Q: What chemical problem does this site pose?

A: The target, a prolyl 4-hydroxylase alpha subunit domain-containing protein from Actinomycetes, presents a strand edge, charged patches and a pocket lined with both hydrophobic and polar groups. A binder has to compensate for the water it displaces from each. Every structure and outcome here is computed rather than measured.

Q: Here is the target: MLRTTAEFTRTSGPIAAHVATGILTESAVRELDAAYPGDDRFEKVVFSSPVKRFRLGSLWLSRDGKRLPAAERLPAVWSQLLDDLDGPEFTARLEEVTGLALAGLPRDTGLFTHAEGEFISLHHDEPEKALTVVLYFNRDWPADGGGHFEVRASHNPTTAPVRSLPPVAGTAVAFDSSVWHATSTVTTGRTLRAAVLEFWRDRPQR

And the starting minibinder: LSDNAKLLDSGEPYEVYLEDGHLILLAIAPDSEVYDDLPEDSDDLVVFTISKDVDGFTPEEIEELIDEYVESRYDAFYAY

Folding the sequences together gives this model.
């Protein structure tokens, strides 16, 4: 269901953010949409620190390359997507696109939602996170619905984004920890739906 | 939290409640306890909640979820 031959386009010279559209087959988009896990499966998280604020729903499905119990109750099409995301073909494609050695790294995968009013503030990730891949599943997203994946050249949220991506089904963004990024506030009554795959060089102690 | 919240578990810096069919972990900590590259005396705070609708969960399932929340409470800091 993943199109591993989909073209990734790098955002700009120093910014290691790569974007693909159409990474999902049209039939996969419809099946994943129809079988998206219900709201009751998600944990609601509200987070505030001096450097990062966010509001989202999360459903973690694998940690350190191992499936979590929540993954056992997935609809079949979603379980198949997880298999494809964790597969050697997609991993090799990500290595080709990014130039990173990923295959031996621990990885985490989860589903994420943003309801109306929810967001992730502008931040960059911990240096120990080697790569993040965000995949979107929203069909017919309103043009003024917010929820854009925004890339900026610096920490300053008042500057214009160098990239602003609506969360349209089949869009993927792969970026390393140096990239300043945000999810803009959702302003529609629809819930934004995403999957995130993270590769860790060394997980922070908690 | 409302007056209806029932404390189920606590530790430093977290509390876990059941309120109206929702399991809620609440934590407030100095950012120096969360981020290794800050001075020990940093005054800034990290505040977070994790909540989930547990209507229909068995007591055993709720206990397992509490354990998961406590074990992985800082994972929220690293959400994309």
């Amino acid at each position: 269901m993943l199109r591993t031959t989909a073209e990734f386009t790098r955002t700009s010279g120093p910014i290691a953010a790569h974007v693909a559209t159409g990474i999902l087959t049209e039939s996969a988009v419809r099946e994943l949409d129809a079988a998206y896990p219900g709201d009751d499966r998600f944990e609601k998280v509200v987070f505030s620190s001096p450097v990062k604020r966010f509001r989202l729903g999360s459903l973690w499905l694998s940690r350190d390359g191992k499936r979590l119990p929540a993954a056992e109750r997935l609809p079949a099409v979603w379980s198949q997507l997880l298999d494809d995301l964790d597969g050697p073909e997609f991993t090799a494609r990500l290595e080709e696109v990014t130039g990173l050695a990923l295959a031996g790294l621990p990885r985490d995968t989860g589903l994420f939602t943003h309801a109306e009013g929810e967001f992730i503030s502008l931040h960059h990730d911990e240096p120990e996170k080697a790569l993040t891949v965000v995949l979107y599943f929203n069909r017919d997203w309103p043009a003024d619905g917010g929820g854009h994946f925004e890339v900026r050249a610096s920490h300053n949220p008042t500057t214009a984004p160098v990239r602003s991506l609506p969360p349209v089904a089949g869009t993927a963004v792969a970026f390393d920890s140096s990239v300043w990024h945000a999810t803009s506030t959702v302003t529609t009554g629809r819930t934004l739906r995403a999957a995130v795959l993270e590769f860790w060089r060394d997980r922070p102690q908690r | 939290l409302s007056d209806n919240a029932k404390l189920l578990d606590s530790g430093e810096p977290y509390e876990v409640y059941l309120e109206d069919g929702h399991l809620i972990l609440l934590a407030i900590a100095p950012d120096s306890e969360v981020y290794d590259d800050l001075p020990e005396d940093s005054d800034d705070l990290v505040v977070f909640t994790i909540s989930k609708d547990v209507d229909g969960f068995t007591p055993e399932e709720i206990e397992e979820l509490i354990d998961e929340y406590v074990e992985s409470r800082y994972d929220a800091f690293y959400a994309y």

What does K52E/D75G/Y78Q do?

A: Binder Lys52 hydrogen-bonds to the backbone of target Asp40 and Arg41, beside Glu43. Binder Asp75 forms salt bridges with target Arg63, Arg203 and Arg206, while binder Tyr78 lies against target Glu126, Trp200, Pro204 and Arg206. The variant ranks far lower than the start. No reliable pose emerges. Charge repulsion, lost salt bridges and lost aromatic packing could all contribute.

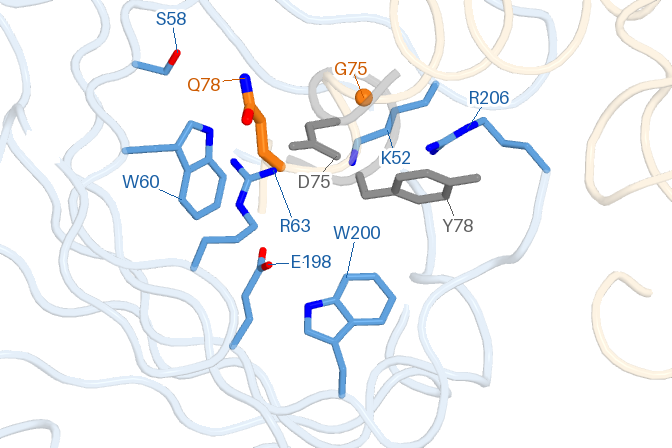
Y78Q and D75G near target Arg63, Trp200 and Arg206, with old side chains gray, new ones orange and target residues blue. The close-ups each come from a single predicted structure, whose polar contacts are dashed; the text goes by what most predictions agree on, which may be fewer bonds.

Q: What about V47M?

A: Binder Val47 pairs its backbone with that of target Ser48. The prediction is essentially unchanged, so the start remains the running best. Methionine only grazes target Phe47.

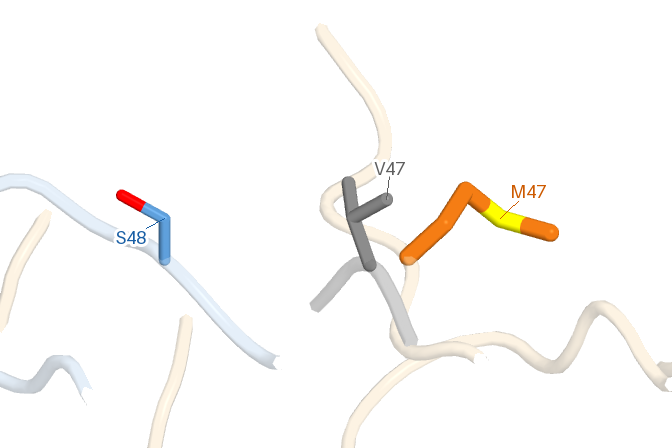
V47M beside target Ser48.

Q: And D31A?

A: Asp31, in a binder loop, rests against target Pro50. The modelled interaction gets much stronger, making this the running best. Alanine keeps that contact, and binder Ala76 now meets target Phe47. A methyl group probably suits the nonpolar proline ring better than a carboxylate that must shed water.

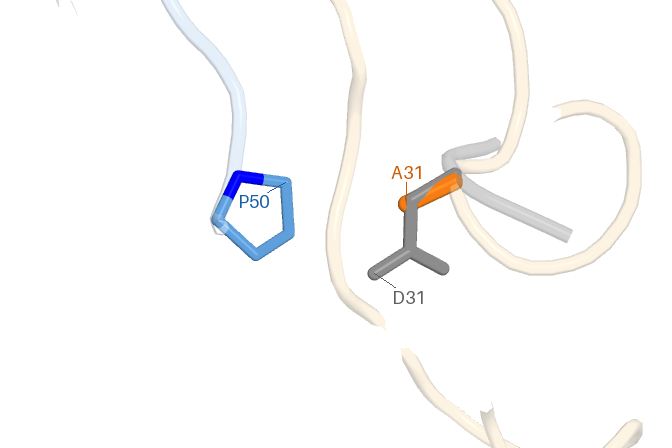
D31A beside target Pro50.

Q: How does S51W/Y69H/Y74Q fare on that background?

A: Binder Ser51 pairs with the backbone of target Lys44, and the binder's helical Tyr69 and Tyr74 touch target Glu43 and Arg206, respectively. This trial comes out behind in the prediction and is dropped. Tryptophan adds packing against target Lys44 and Val46, and both other replacements add hydrogen bonds. However, binder Tyr80 loses its bond to target His114, among other losses that may outweigh the gains. No single mutation can be blamed.

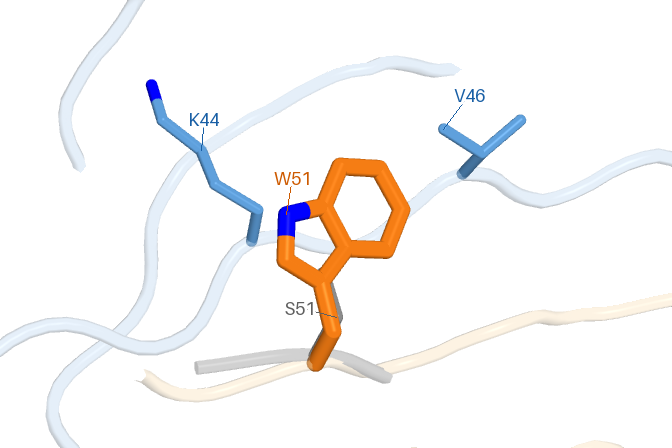
S51W with target Lys44 and Val46.

Q: What happens with E68D?

A: Glu68, on the binder helix, sits near the similarly charged target Glu43. The ranking hardly moves, and glutamate stays. The shorter aspartate has no lasting target contact, suggesting that the repulsion it avoids costs little.

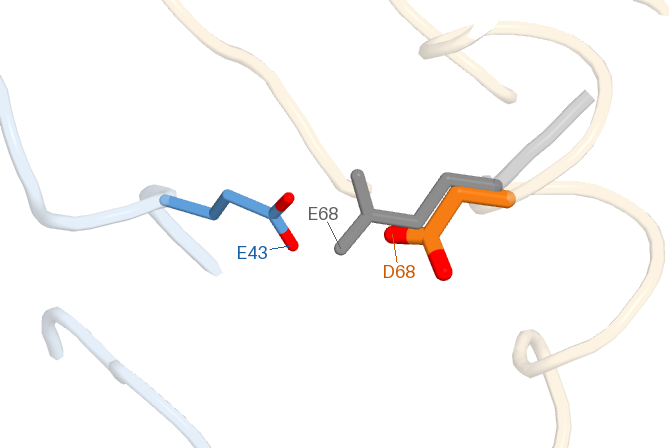
E68D near target Glu43.

Q: And L38I/F48L/F77K?

A: Binder Leu38 brushes target Pro50. Binder Phe48 and Phe77 both lean on target Phe47, and the backbone of Phe77 bonds to target Lys52. The variant ranks higher and becomes the running best. Isoleucine settles against the proline, leucine makes only glancing contacts, and lysine preserves both interactions of position 77. Closer loop packing may help, though the trial does not isolate it.

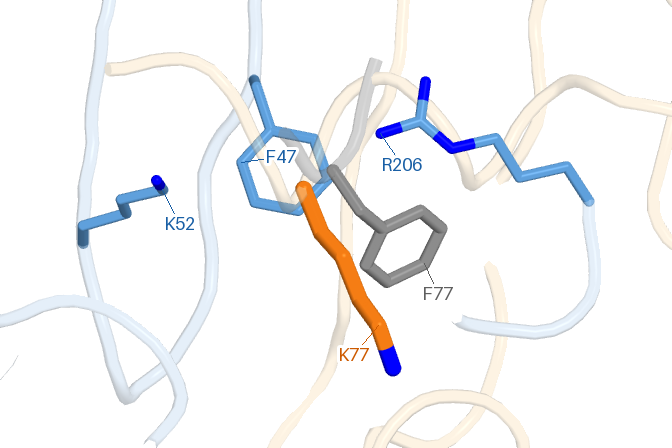
F77K with target Phe47, Lys52 and Arg206.

Q: What does adding P13N/D53S/S72Y do?

A: Binder Pro13 has no persistent target contact, Asp53 touches target Asp40, and binder Ser72 just reaches target Arg206. This combination comes out ahead in the prediction, and all three mutations carry forward. Asparagine remains unengaged, serine still meets Asp40, and tyrosine lies against Arg206, which also gains a salt bridge from binder Glu68. Separating two acids and supporting the arginine are both plausible explanations.

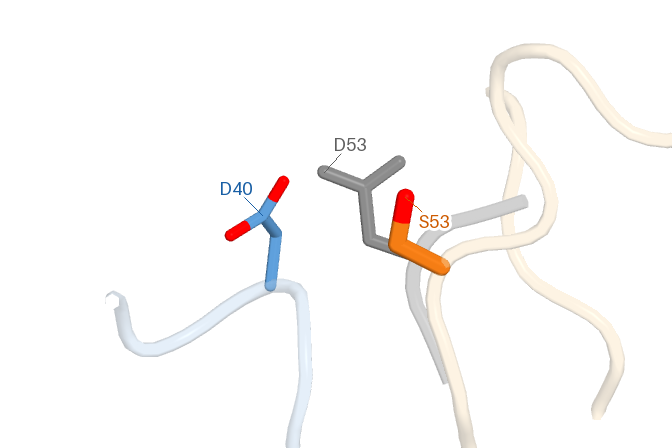
D53S beside target Asp40.

Q: How about S51E?

A: Binder Ser51 holds target Lys44 through the main chain. The variant ranks about level and is not kept. Glutamate retains that bond but forms no salt bridge with the lysine, so the nearby opposite charge seems to offer little.

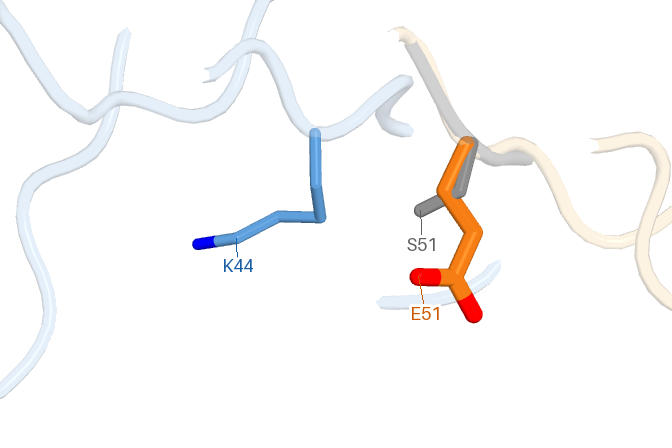
S51E beside target Lys44.

Q: What does Y80N do at the binder's C-terminus?

A: Tyr80 nestles among target Phe112, Ile120, Val134 and Val196, hydrogen-bonding to His114 and, through its backbone, His123. The modelled interaction gets weaker, so tyrosine stays. Asparagine instead touches target Glu126 and Trp200, its backbone bonding to target Lys52. The terminus apparently gives up its pocket contacts without adequate replacements.

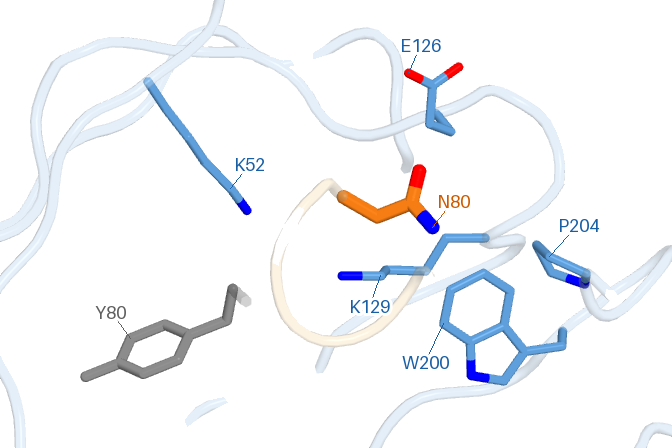
Y80N with target Lys52, Glu126 and Trp200, the old binder overlaid on the new pose.

Q: And V47L?

A: Binder Val47 still pairs with target Ser48. The prediction shows no real difference, and valine remains. Leucine makes the same backbone bond; as with methionine, the side chain seems to matter little.

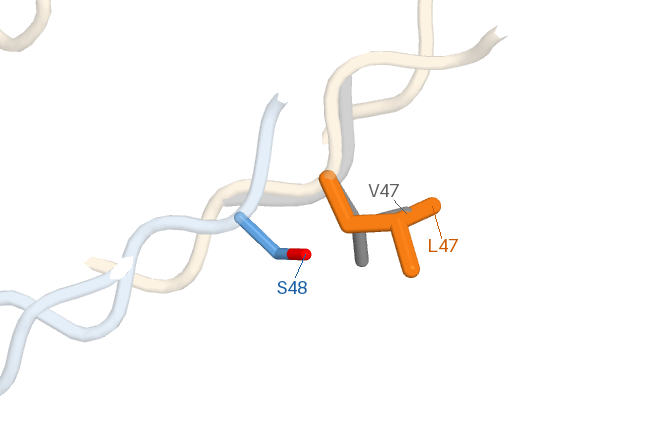
V47L beside target Ser48.

Q: What about A79I?

A: Binder Ala79 touches target Phe54, and its backbone bonds to target Lys52. The result is a near tie, leaving the running best in place. Isoleucine keeps both contacts and also reaches target Phe112, but that extra contact brings no evident predicted benefit.

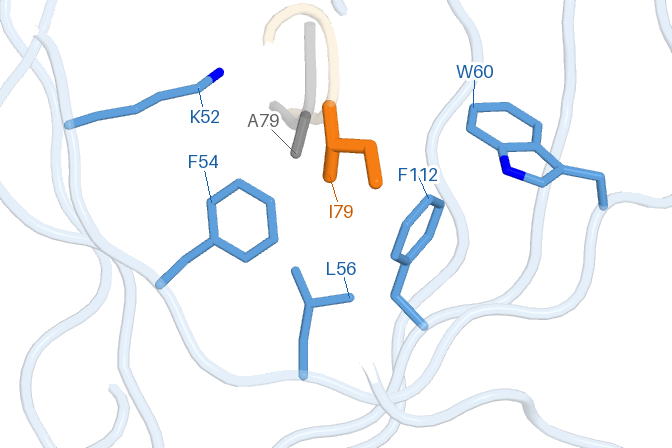
A79I among target Lys52, Phe54 and Phe112.

Q: And A79V?

A: Starting from the same alanine contacts, the modelled interaction holds steady, and alanine is retained. Valine also meets target Lys52 and Phe54, so the position appears to tolerate modest hydrophobic bulk without rewarding it.

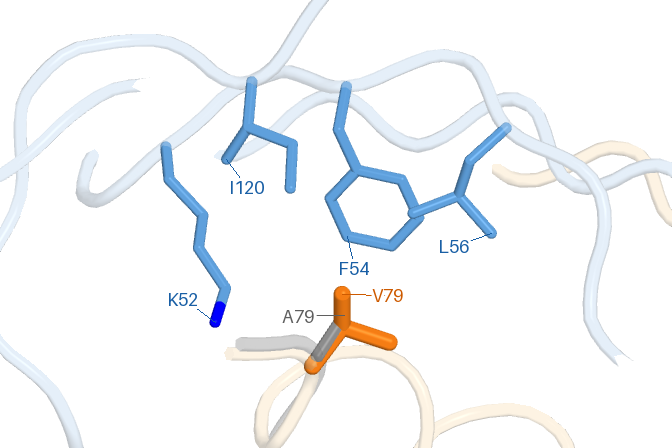
A79V near target Lys52 and Phe54.

Q: How does L48V fare?

A: Binder Leu48 skims target Val45, Val46 and Phe47. The two designs rank alike, so leucine stays. Valine packs more definitely against Phe47, a contact that seems dispensable at this position.

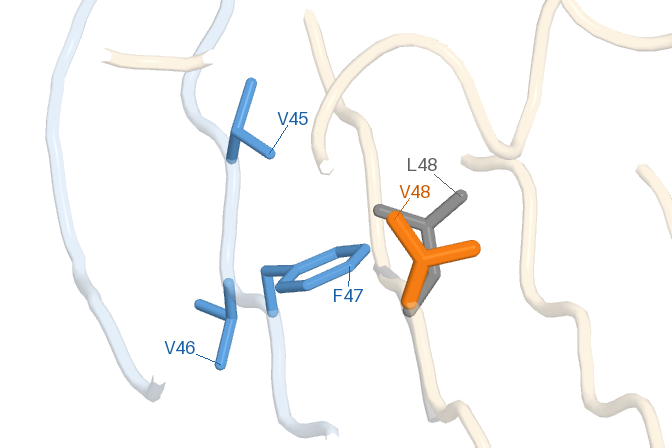
L48V alongside target Val45, Val46 and Phe47.

Q: What about L48V/K52D/Y80R?

A: Besides that lightly engaged leucine, this replaces binder Lys52, bonded to the backbone of target Asp40 and Arg41, and the binder's pocket-filling Tyr80. It falls far behind in the prediction and is discarded. There is no dependable pose to inspect. Since L48V alone is neutral, suspicion falls on placing an acid near target Asp40 and Glu43, putting a long cation in the pocket, or both.

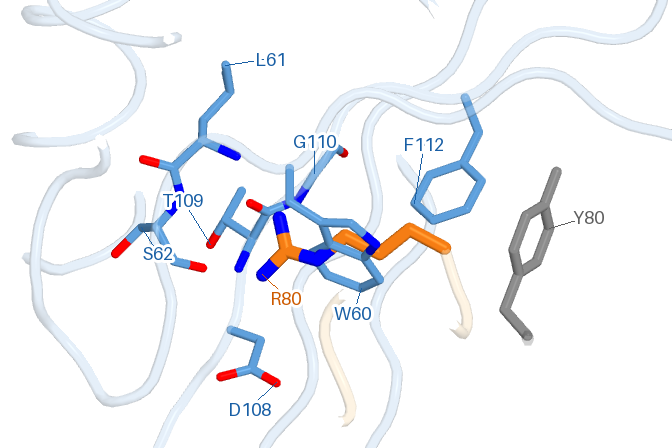
Y80R near target Trp60, Asp108 and Phe112, the variant overlaid on the earlier design's pose.

Q: What happens with Y80S?

A: This removes binder Tyr80's ring packing and its bond to target His114. The variant ranks about the same, and the running best is unchanged. Serine hydrogen-bonds to target Lys129, Thr132 and Glu198, while its backbone engages target His123 and His181. Unlike asparagine, it keeps the His123 anchor, and its polar network may compensate for the missing ring.

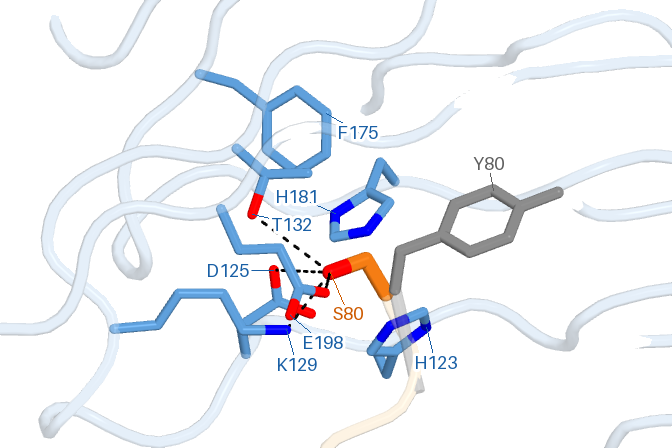
Y80S among target His123, Lys129, Thr132, His181 and Glu198.

Q: And V47Y/T49E/S53K?

A: Binder Val47 and Thr49 pair with target Ser48 and Val46, and binder Ser53 touches target Asp40. Neither design comes out clearly ahead in the prediction, so these mutations are left out. Both backbone bonds survive, while lysine scarcely reaches Asp40. The strand pairing seems largely indifferent to these side chains.

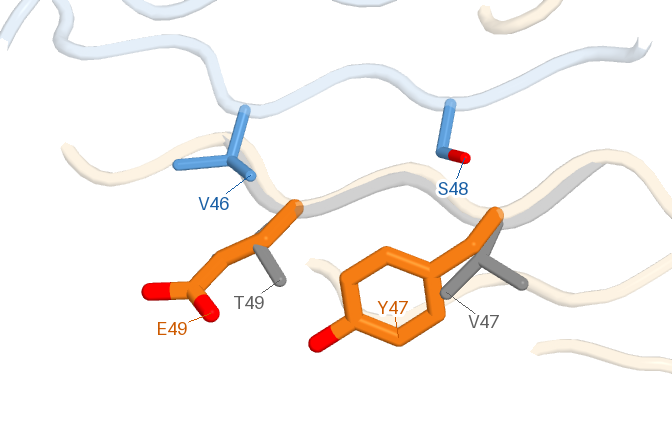
V47Y and T49E opposite target Ser48 and Val46.

Q: Which design ranks highest overall?

A: The running best carries P13N/D31A/L38I/F48L/D53S/S72Y/F77K and ranks far above the start, with a confidently predicted interface. Its sequence is: LSDNAKLLDSGENYEVYLEDGHLILLAIAPASEVYDDIPEDSDDLVVLTISKSVDGFTPEEIEELIDEYVEYRYDAKYAY

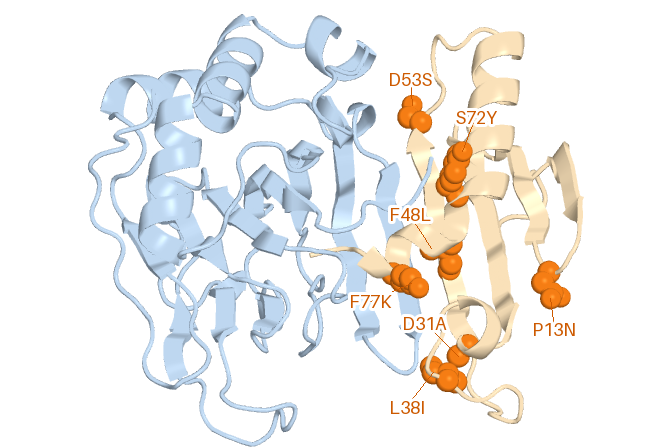
The whole complex, with the target pale blue, the binder pale orange and side chains that differ from the start as orange spheres.

Q: What does this target want from a binder?

A: The predictions favor a strand whose positions 47, 49 and 51 pair with the backbone of target Ser48, Val46 and Lys44, with considerable freedom in side chains. Around target Pro50 they favor nonpolar residues: binder Ala31 in place of an acid is the clearest gain, and Ile38 may help.

They also favor keeping binder Lys52 by the acidic patch at target Asp40 and Glu43, binder Glu68, Tyr72 and Asp75 around target Arg206, and binder Tyr78 against target Trp200, although this rests on contacts and grouped mutations. At the binder's tail, alanine suffices at position 79, and position 80 can either pack with tyrosine or hydrogen-bond with serine.

They disfavor asparagine at binder position 80. Less certainly, they argue against arginine there, an acid at 52, removing Asp75 and Tyr78, and the combination S51W/Y69H/Y74Q.